The target was a plasmid stabilization protein from Rhizobiaceae.

Target sequence: MPTSRKVKWTTTARDDLRSIYSYIAQFDPALADAFVTGLYQKIEALAQLGLTGTKTDHLRDDIRAFTFKERRFFIRVSDETITVLRVKHGRQNISPDDFPESDL

Starting nanobody (VHH), numbered sequentially along the chain: QLQLVESGGGLVQPGGSLRLSCAASGFDFSSYSMAWVRQPHGKGLEYIATIFFEEFLLYYSDSVKGRFTISRDNAKNTLYLQMNSLKPEDTAMYYCARLGYSEGSPTYYKGQGTQVTVSS

Predicted starting complex, target first:
């Protein structure tokens, strides 16, 4: 049976969500709500199904990723938890500096 | 049965304050984002504040930012709007709304509203 996990969000990942939400909400608050709700539902489904995303070649060994709605989620996976570290636009550059030590 | 009941409206002078409440029932309140929407007489609806179900995400329209504060009490299934420094242009019917999403489109349900009148 797949291992079901709890989802946690770092302060940095929450700040990423605030940026996404605020940008959309200035045009359409209901659309911003729907978009971010979809992001939450996706990561919860991944956690419930025991899915772990894919390896990242140029980041730390313990960072995995997946893409949904043109956003790339960077996650750390343990036996019991998926921790969302960052949510970035799929075309944004990413480096180890994007992951503050306090989140790791 | 889904129900949203607004209260706390009334007549107030410019510069005054009011606190609106919205009692929610018939759904899992804590699982839904909520909003306050207002409609001045003879005009369209305006979203003025939203609060995500993860409460750290908030939106305020430019017309109320800094003067109004949205909050929720999930234990009481209640949404609040604290309105300070009220202006005549804040005169409107105020509605509580539950936000949703269906088939690629945002949806919402709103209550019957509570009137706020700001006048000398």
């Amino acid at each position: 049976m797949p291992t079901s996990r709890k989802v946690k969000w770092t302060t940095t990942a929450r700040d990423d969500l605030r940026s996404i939400y605020s940008y959309i909400a200035q045009f359409d608050p209901a659309l911003a709500d729907a978009f971010v709700t979809g992001l939450y539902q996706k990561i919860e489904a991944l956690a419930q199904l025991g899915l772990t995303g894919t390896k990242t070649d140029h980041l730390r060994d313990d960072i995995r990723a997946f893409t949904f709605k043109e956003r790339r989620f960077f996650i750390r996976v343990s036996d019991e938890t998926i921790t969302v570290l960052r949510v970035k636009h799929g075309r944004q550059n990413i480096s180890p500096d994007d992951f503050p030590e306090s989140d790791l | 049965q889904l129900q949203l009941v607004e209260s706390g409206g009334g007549l107030v002078q410019p510069g005054g304050s009011l606190r609106l409440s919205c009692a929610a029932s018939g759904f899992d309140f804590s699982s839904y984002s909520m909003a306050w929407v207002r409609q001045p007489h003879g005009k369209g609806l305006e979203y003025i504040a939203t609060i995500f179900f993860e409460e750290f995400l908030l939106y305020y329209s430019d017309s109320v930012k800094g003067r109004f504060t949205i909050s929720r009490d999930n234990a009481k299934n209640t949404l609040y709007l604290q309105m300070n420094s009220l202006k005549p242009e804040d005169t409107a019917m105020y509605y509580c709304a539950r936000l949703g999403y269906s088939e690629g489109s945002p949806t919402y349900y709103k209550g019957q509203g509570t009137q706020v009148t700001v006048s000398s």

All structures and binding effects described here were predicted by a model, and none is an experimental finding.

Against the starting nanobody, the F52->I variant lost on predicted affinity. Binder F52 had rested against D33, V36, T37 and Y40 along a target helix, and with isoleucine the model could not place the binder reliably. The flat phenyl ring probably suited this patch better than a smaller, branched side chain. The starting design remained the current lead.

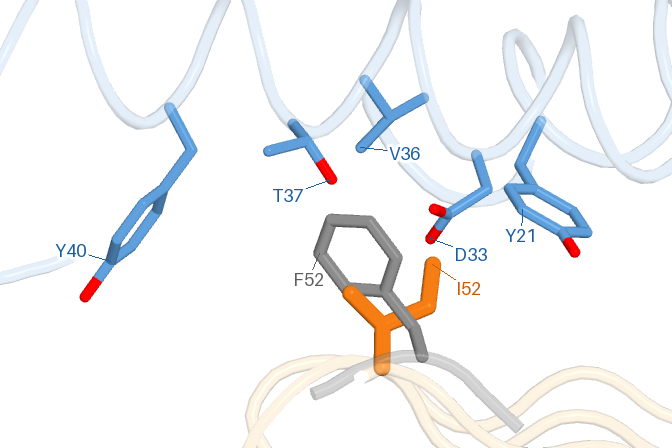
F52->I, with the old side chain in gray, the new one in orange and target residues Y21, D33, V36, T37 and Y40 in blue. These views use one predicted model apiece and draw its polar contacts as dashes; only those that persist from model to model count as bonds in the text.

In this binder, Y59->W boosted predicted binding. Tryptophan lay against target A25 and P29, as tyrosine had, and binder Y47 gained a contact with target A30. The larger ring may have covered these small nonpolar side chains more fully. This variant became the current lead, and W59 was carried forward.

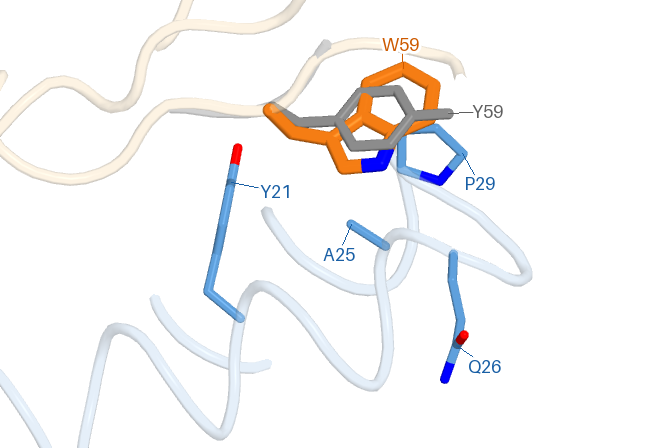
Y59->W beside target Y21, A25, Q26 and P29.

According to the model, S33->Y likely diminished binding by a wide margin. Binder S33 had made a hydrogen bond to target D33, whereas the tyrosine variant had no dependable bound structure. Tyrosine also carries a hydroxyl, but on a bulky ring for which there was presumably too little room.

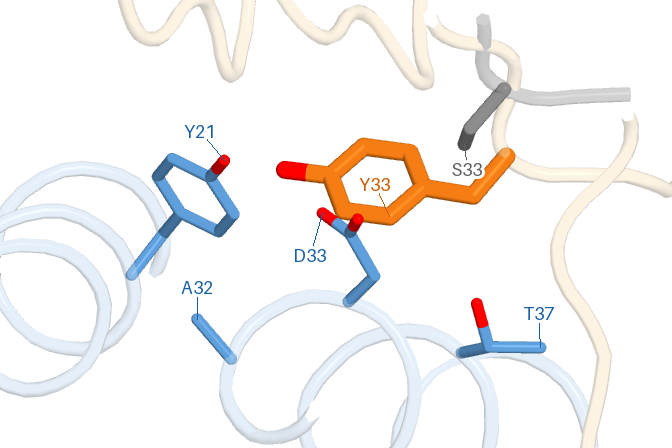
S33->Y with target Y21, A32, D33 and T37.

With E54->L in place, the binder was predicted to bind about as well as the current lead. Both side chains touched target Y40, suggesting that this contact did not need a charge. Elsewhere, binder Y47 lost target A30 and binder F52 lost target Y40. The replacement was not kept.

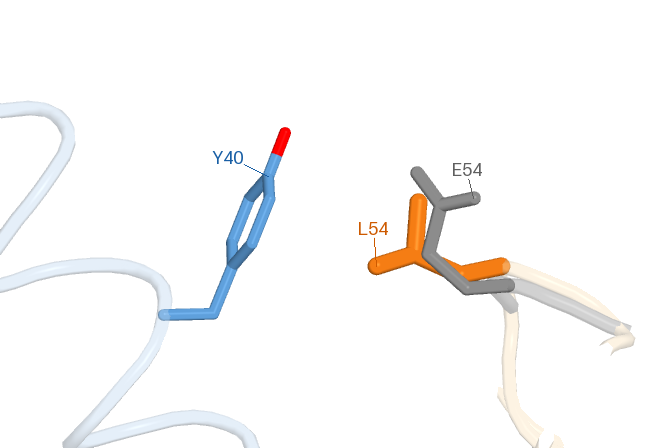
E54->L next to target Y40.

The L57->P variant greatly underperformed the current lead in computed binding. Binder L57 had nestled against target R18 and Y21, and no convincing complex emerged with proline. Proline shortens the side chain's reach, removes the backbone NH and restricts the backbone, any of which could have disturbed the fit.

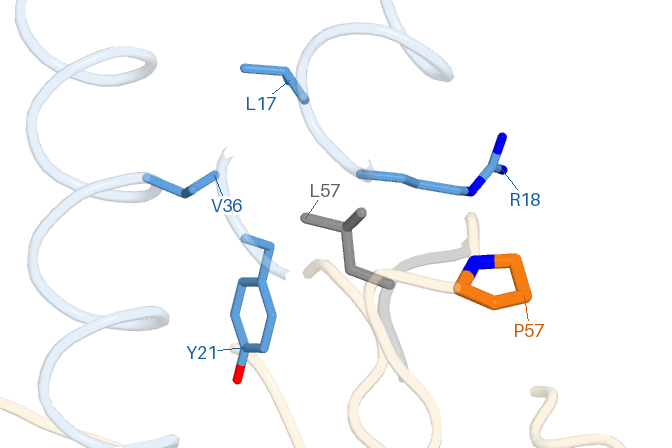
L57->P among target L17, R18, Y21 and V36.

With W59->D, modelled affinity for the target worsened sharply. Aspartate left target A25 and P29 for Y21 and S22, forming a hydrogen bond to the latter. Other contacts shifted too: binder F52 lost target D33, and binder F56 reached target Y40 but lost its backbone hydrogen bond to R18. The new polar contact apparently could not make up for a large ring over a nonpolar surface.

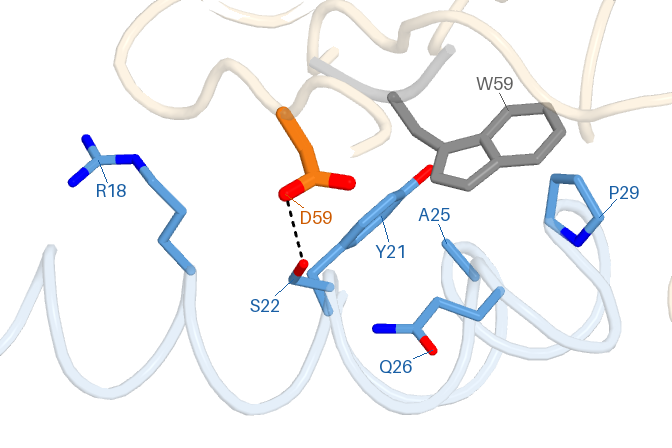
W59->D with target Y21, S22, A25 and P29 among the residues shown.

Against the current lead, the L99->K variant lost heavily on predicted affinity. Binder L99 had leaned on target D33. Although lysine could in principle pair with that aspartate, the model found no trustworthy binding arrangement. One possible reason was that burying a flexible, charged side chain cost more than a salt bridge could return.

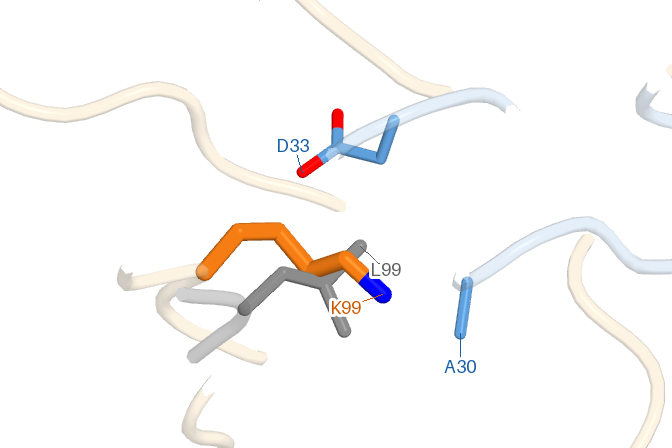
L99->K near target A30 and D33.

In this binder, F56->I greatly reduced predicted binding. In the current lead, F56 touched target R14 and L17 and made a backbone hydrogen bond to target R18. The variant's position on the target was uncertain. Isoleucine is shorter and branches close to the backbone, so it may have been unable to span the same surface.

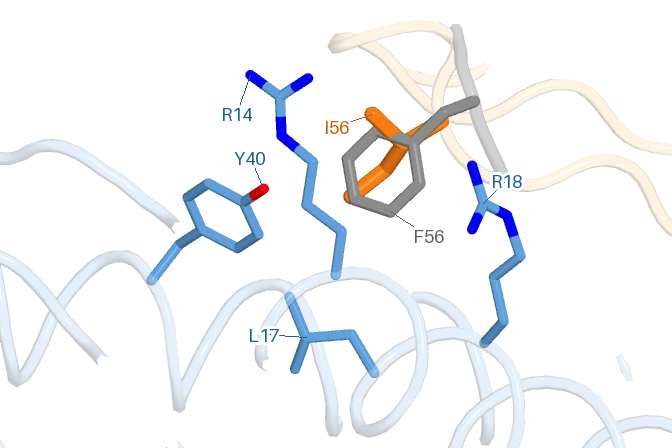
F56->I, with the variant laid onto the earlier design's pose, beside target R14, L17, R18 and Y40.

The model indicated that S33->N likely diminished binding. Asparagine kept the hydrogen bond to target D33 and added one to T37. However, binder F52 lost both of those target residues and, along with binder T50, gained packing against target Y21. Binder Y47 also lost target A30. The larger side chain may have crowded F52, outweighing the extra hydrogen bond.

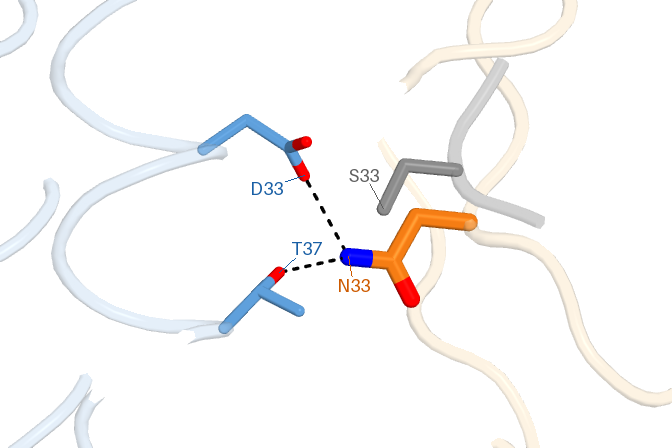
S33->N alongside target D33 and T37.

With L57->F in place, the binder was expected to bind the target less well. Phenylalanine met target R18 and Y21 just as leucine had, while binder F52 lost target D33 and binder Y101 gained target G38. The ring may have fitted less comfortably, but these contacts did not clearly explain the decline.

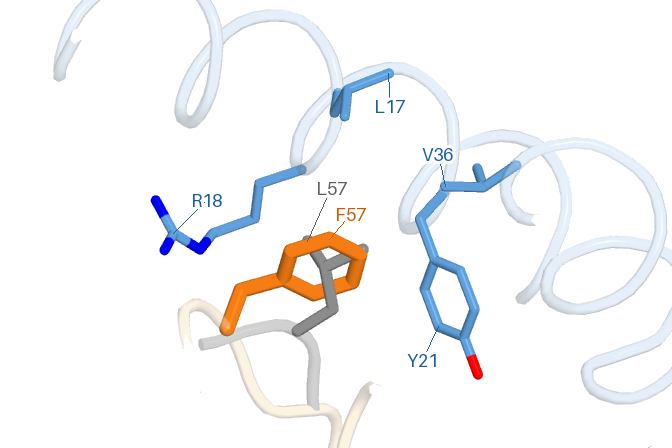
L57->F with target L17, R18, Y21 and V36.

The Y101->V variant outperformed the current lead in predicted binding. Valine kept the contact with target A34, and the only change elsewhere was that binder F52 lost target D33. A compact nonpolar side chain therefore seemed sufficient here, although the contacts left the gain unexplained. This variant, carrying W59 and V101, became the current lead.

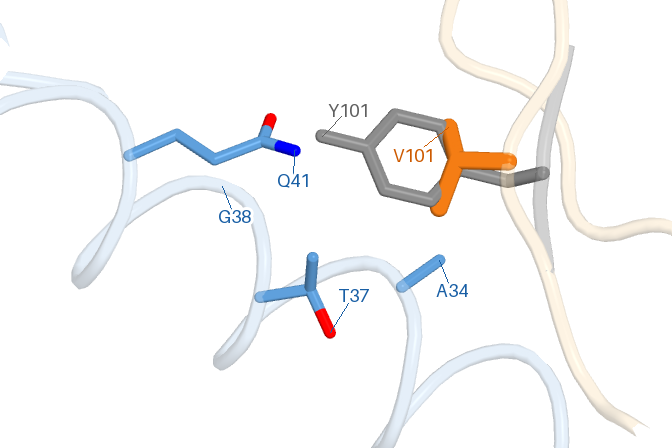
Y101->V beside target A34, T37, G38 and Q41.

With F56->L, computed affinity for the target worsened. Binder F56 had covered target R14, L17 and R18, with a backbone hydrogen bond to R18, whereas leucine only grazed R18. Binder P106 gained a contact with target L31. Taken with the isoleucine variant, this suggested that position 56 needed the reach or flat face of the ring as well as its hydrophobicity.

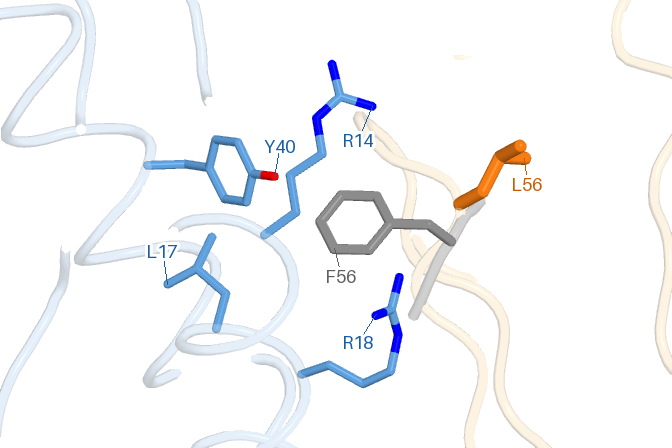
F56->L with target R14, L17, R18 and Y40.

Against the current lead, the L57->V variant lost on modelled affinity. In that lead, L57 touched target L17, R18 and Y21. Valine held on to L17 and Y21 but no longer reached R18, so it was probably too short, or branched too near the backbone, to fill the site.

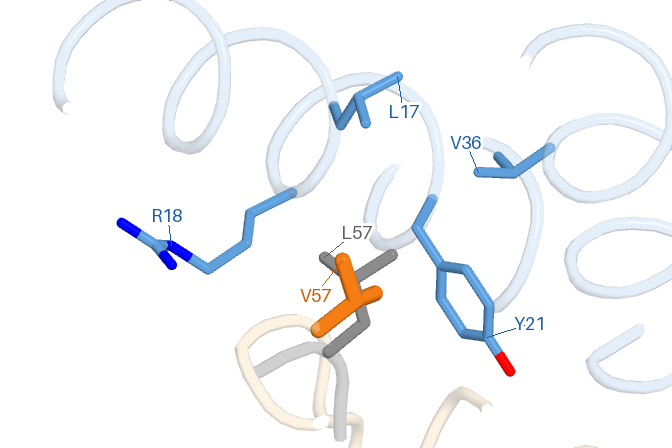
L57->V near target L17, R18, Y21 and V36.

In this binder, T50->S did not appreciably alter predicted binding. Serine preserved the hydrogen bond to target Y21, suggesting that threonine's methyl group was dispensable. Binder F52 gained target Y21 and D33, and binder W59 gained target Q26, while binder P106 lost target A34. The current lead kept T50.

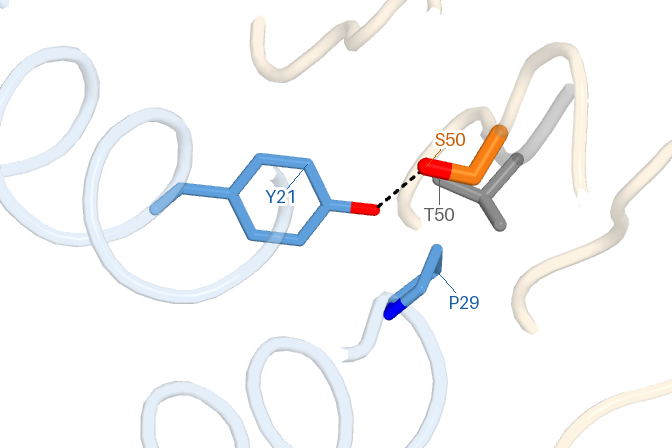
T50->S next to target Y21 and P29.

By the model's account, S33->G likely enhanced binding. Glycine gave up the hydrogen bond to target D33 and scarcely met that residue, while binder F52 gained target Y21 and D33 and binder W59 gained target Q26. Given the tyrosine and asparagine results, less bulk here may have let the surfaces settle together. The same contacts had appeared with T50->S without benefit, however, so they were not a full explanation. G33 joined W59 and V101 in the current lead.

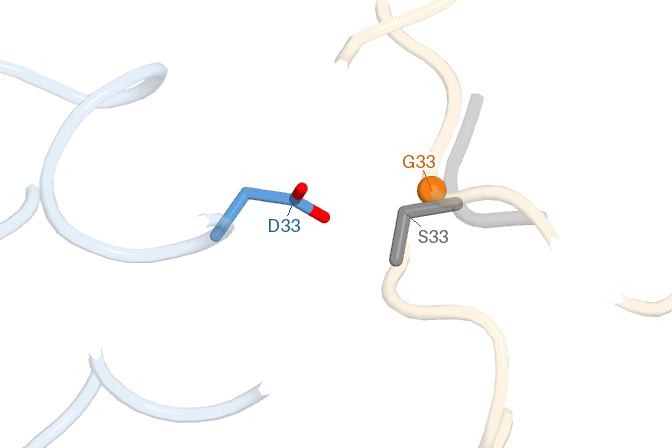
S33->G opposite target D33.

With F52->Y in place, the binder was predicted to bind far worse. Binder F52 had been surrounded by target Y21, D33, V36, T37 and Y40, and with tyrosine the model did not settle on a credible complex. The added hydroxyl may have lacked either space or a hydrogen-bonding partner in this site.

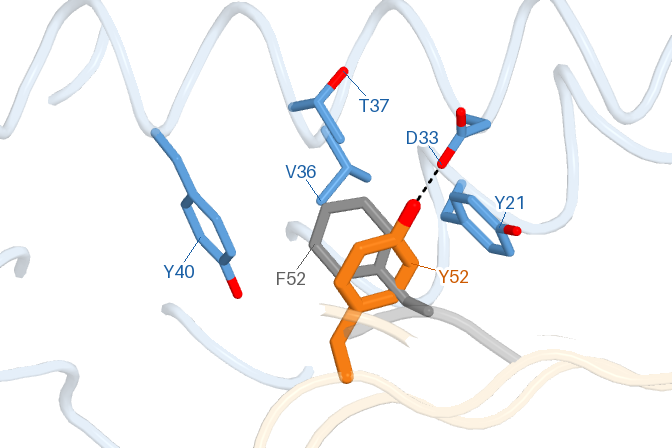
F52->Y among target Y21, D33, V36, T37 and Y40.

The L57->I variant fell far short of the current lead in computed binding. Leucine's packing against target L17, R18 and Y21 gave way to a backbone hydrogen bond to R18. Binder F52 lost target Y21 and D33, binder F53 lost target T37, and binder W59 picked up target S22. Because the two side chains are isomers, the likely cause was shape, with the branch moved closer to the backbone.

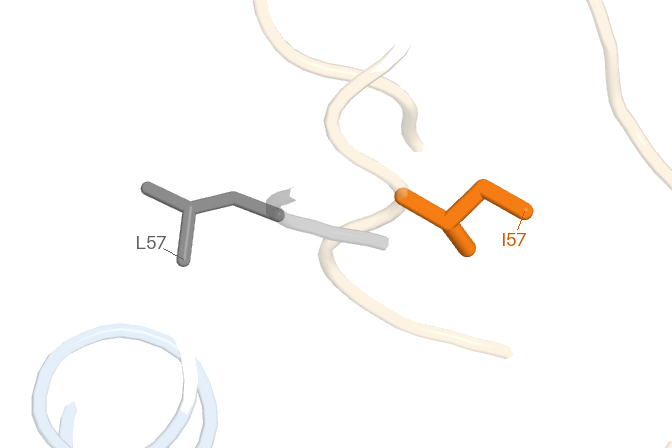
L57->I, with the old binder laid onto the new pose and no target residue near enough to be drawn.

The best design overall combined S33->G, Y59->W and Y101->V. It was predicted to bind far better than the starting nanobody, and its interface was modelled with moderate confidence.

Final sequence: QLQLVESGGGLVQPGGSLRLSCAASGFDFSSYGMAWVRQPHGKGLEYIATIFFEEFLLWYSDSVKGRFTISRDNAKNTLYLQMNSLKPEDTAMYYCARLGVSEGSPTYYKGQGTQVTVSS

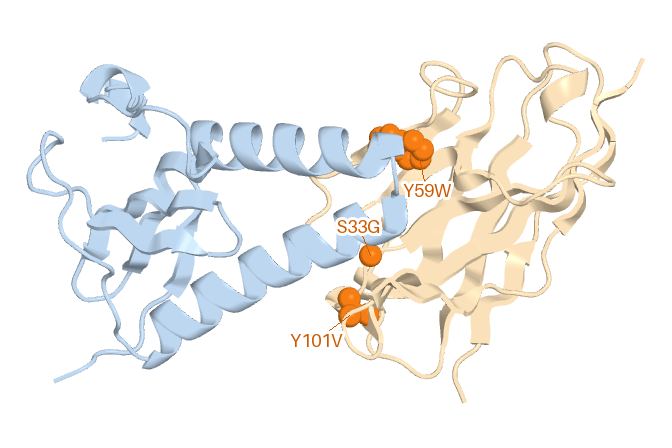
The whole final complex, with the target in pale blue, the binder in pale orange and the replacements S33->G, Y59->W and Y101->V as orange spheres.

The predictions favored a binder that laid closely fitted aromatic and nonpolar side chains across the target's helices. Binder positions 52, 56, 57 and 59 carried much of the interface. Position 52 called for phenylalanine against target Y21, D33, V36, T37 and Y40, and position 56 for phenylalanine over target R14, L17 and R18. Position 57 did best with leucine against target L17, R18 and Y21, and position 59 with tryptophan over target A25 and P29.

Around that core, the model preferred glycine at binder position 33, leucine over lysine at 99 and valine over tyrosine at 101. It accepted either threonine or serine at 50 as a hydrogen-bonding partner for target Y21, and either glutamate or leucine at 54. The predictions argued against bulk at 33, the charged replacements tried at 59 and 99, aliphatic substitutes for the rings at 52 and 56, and an added hydroxyl at 52. At 57, they disfavored proline, phenylalanine and even leucine's close relatives, valine and isoleucine.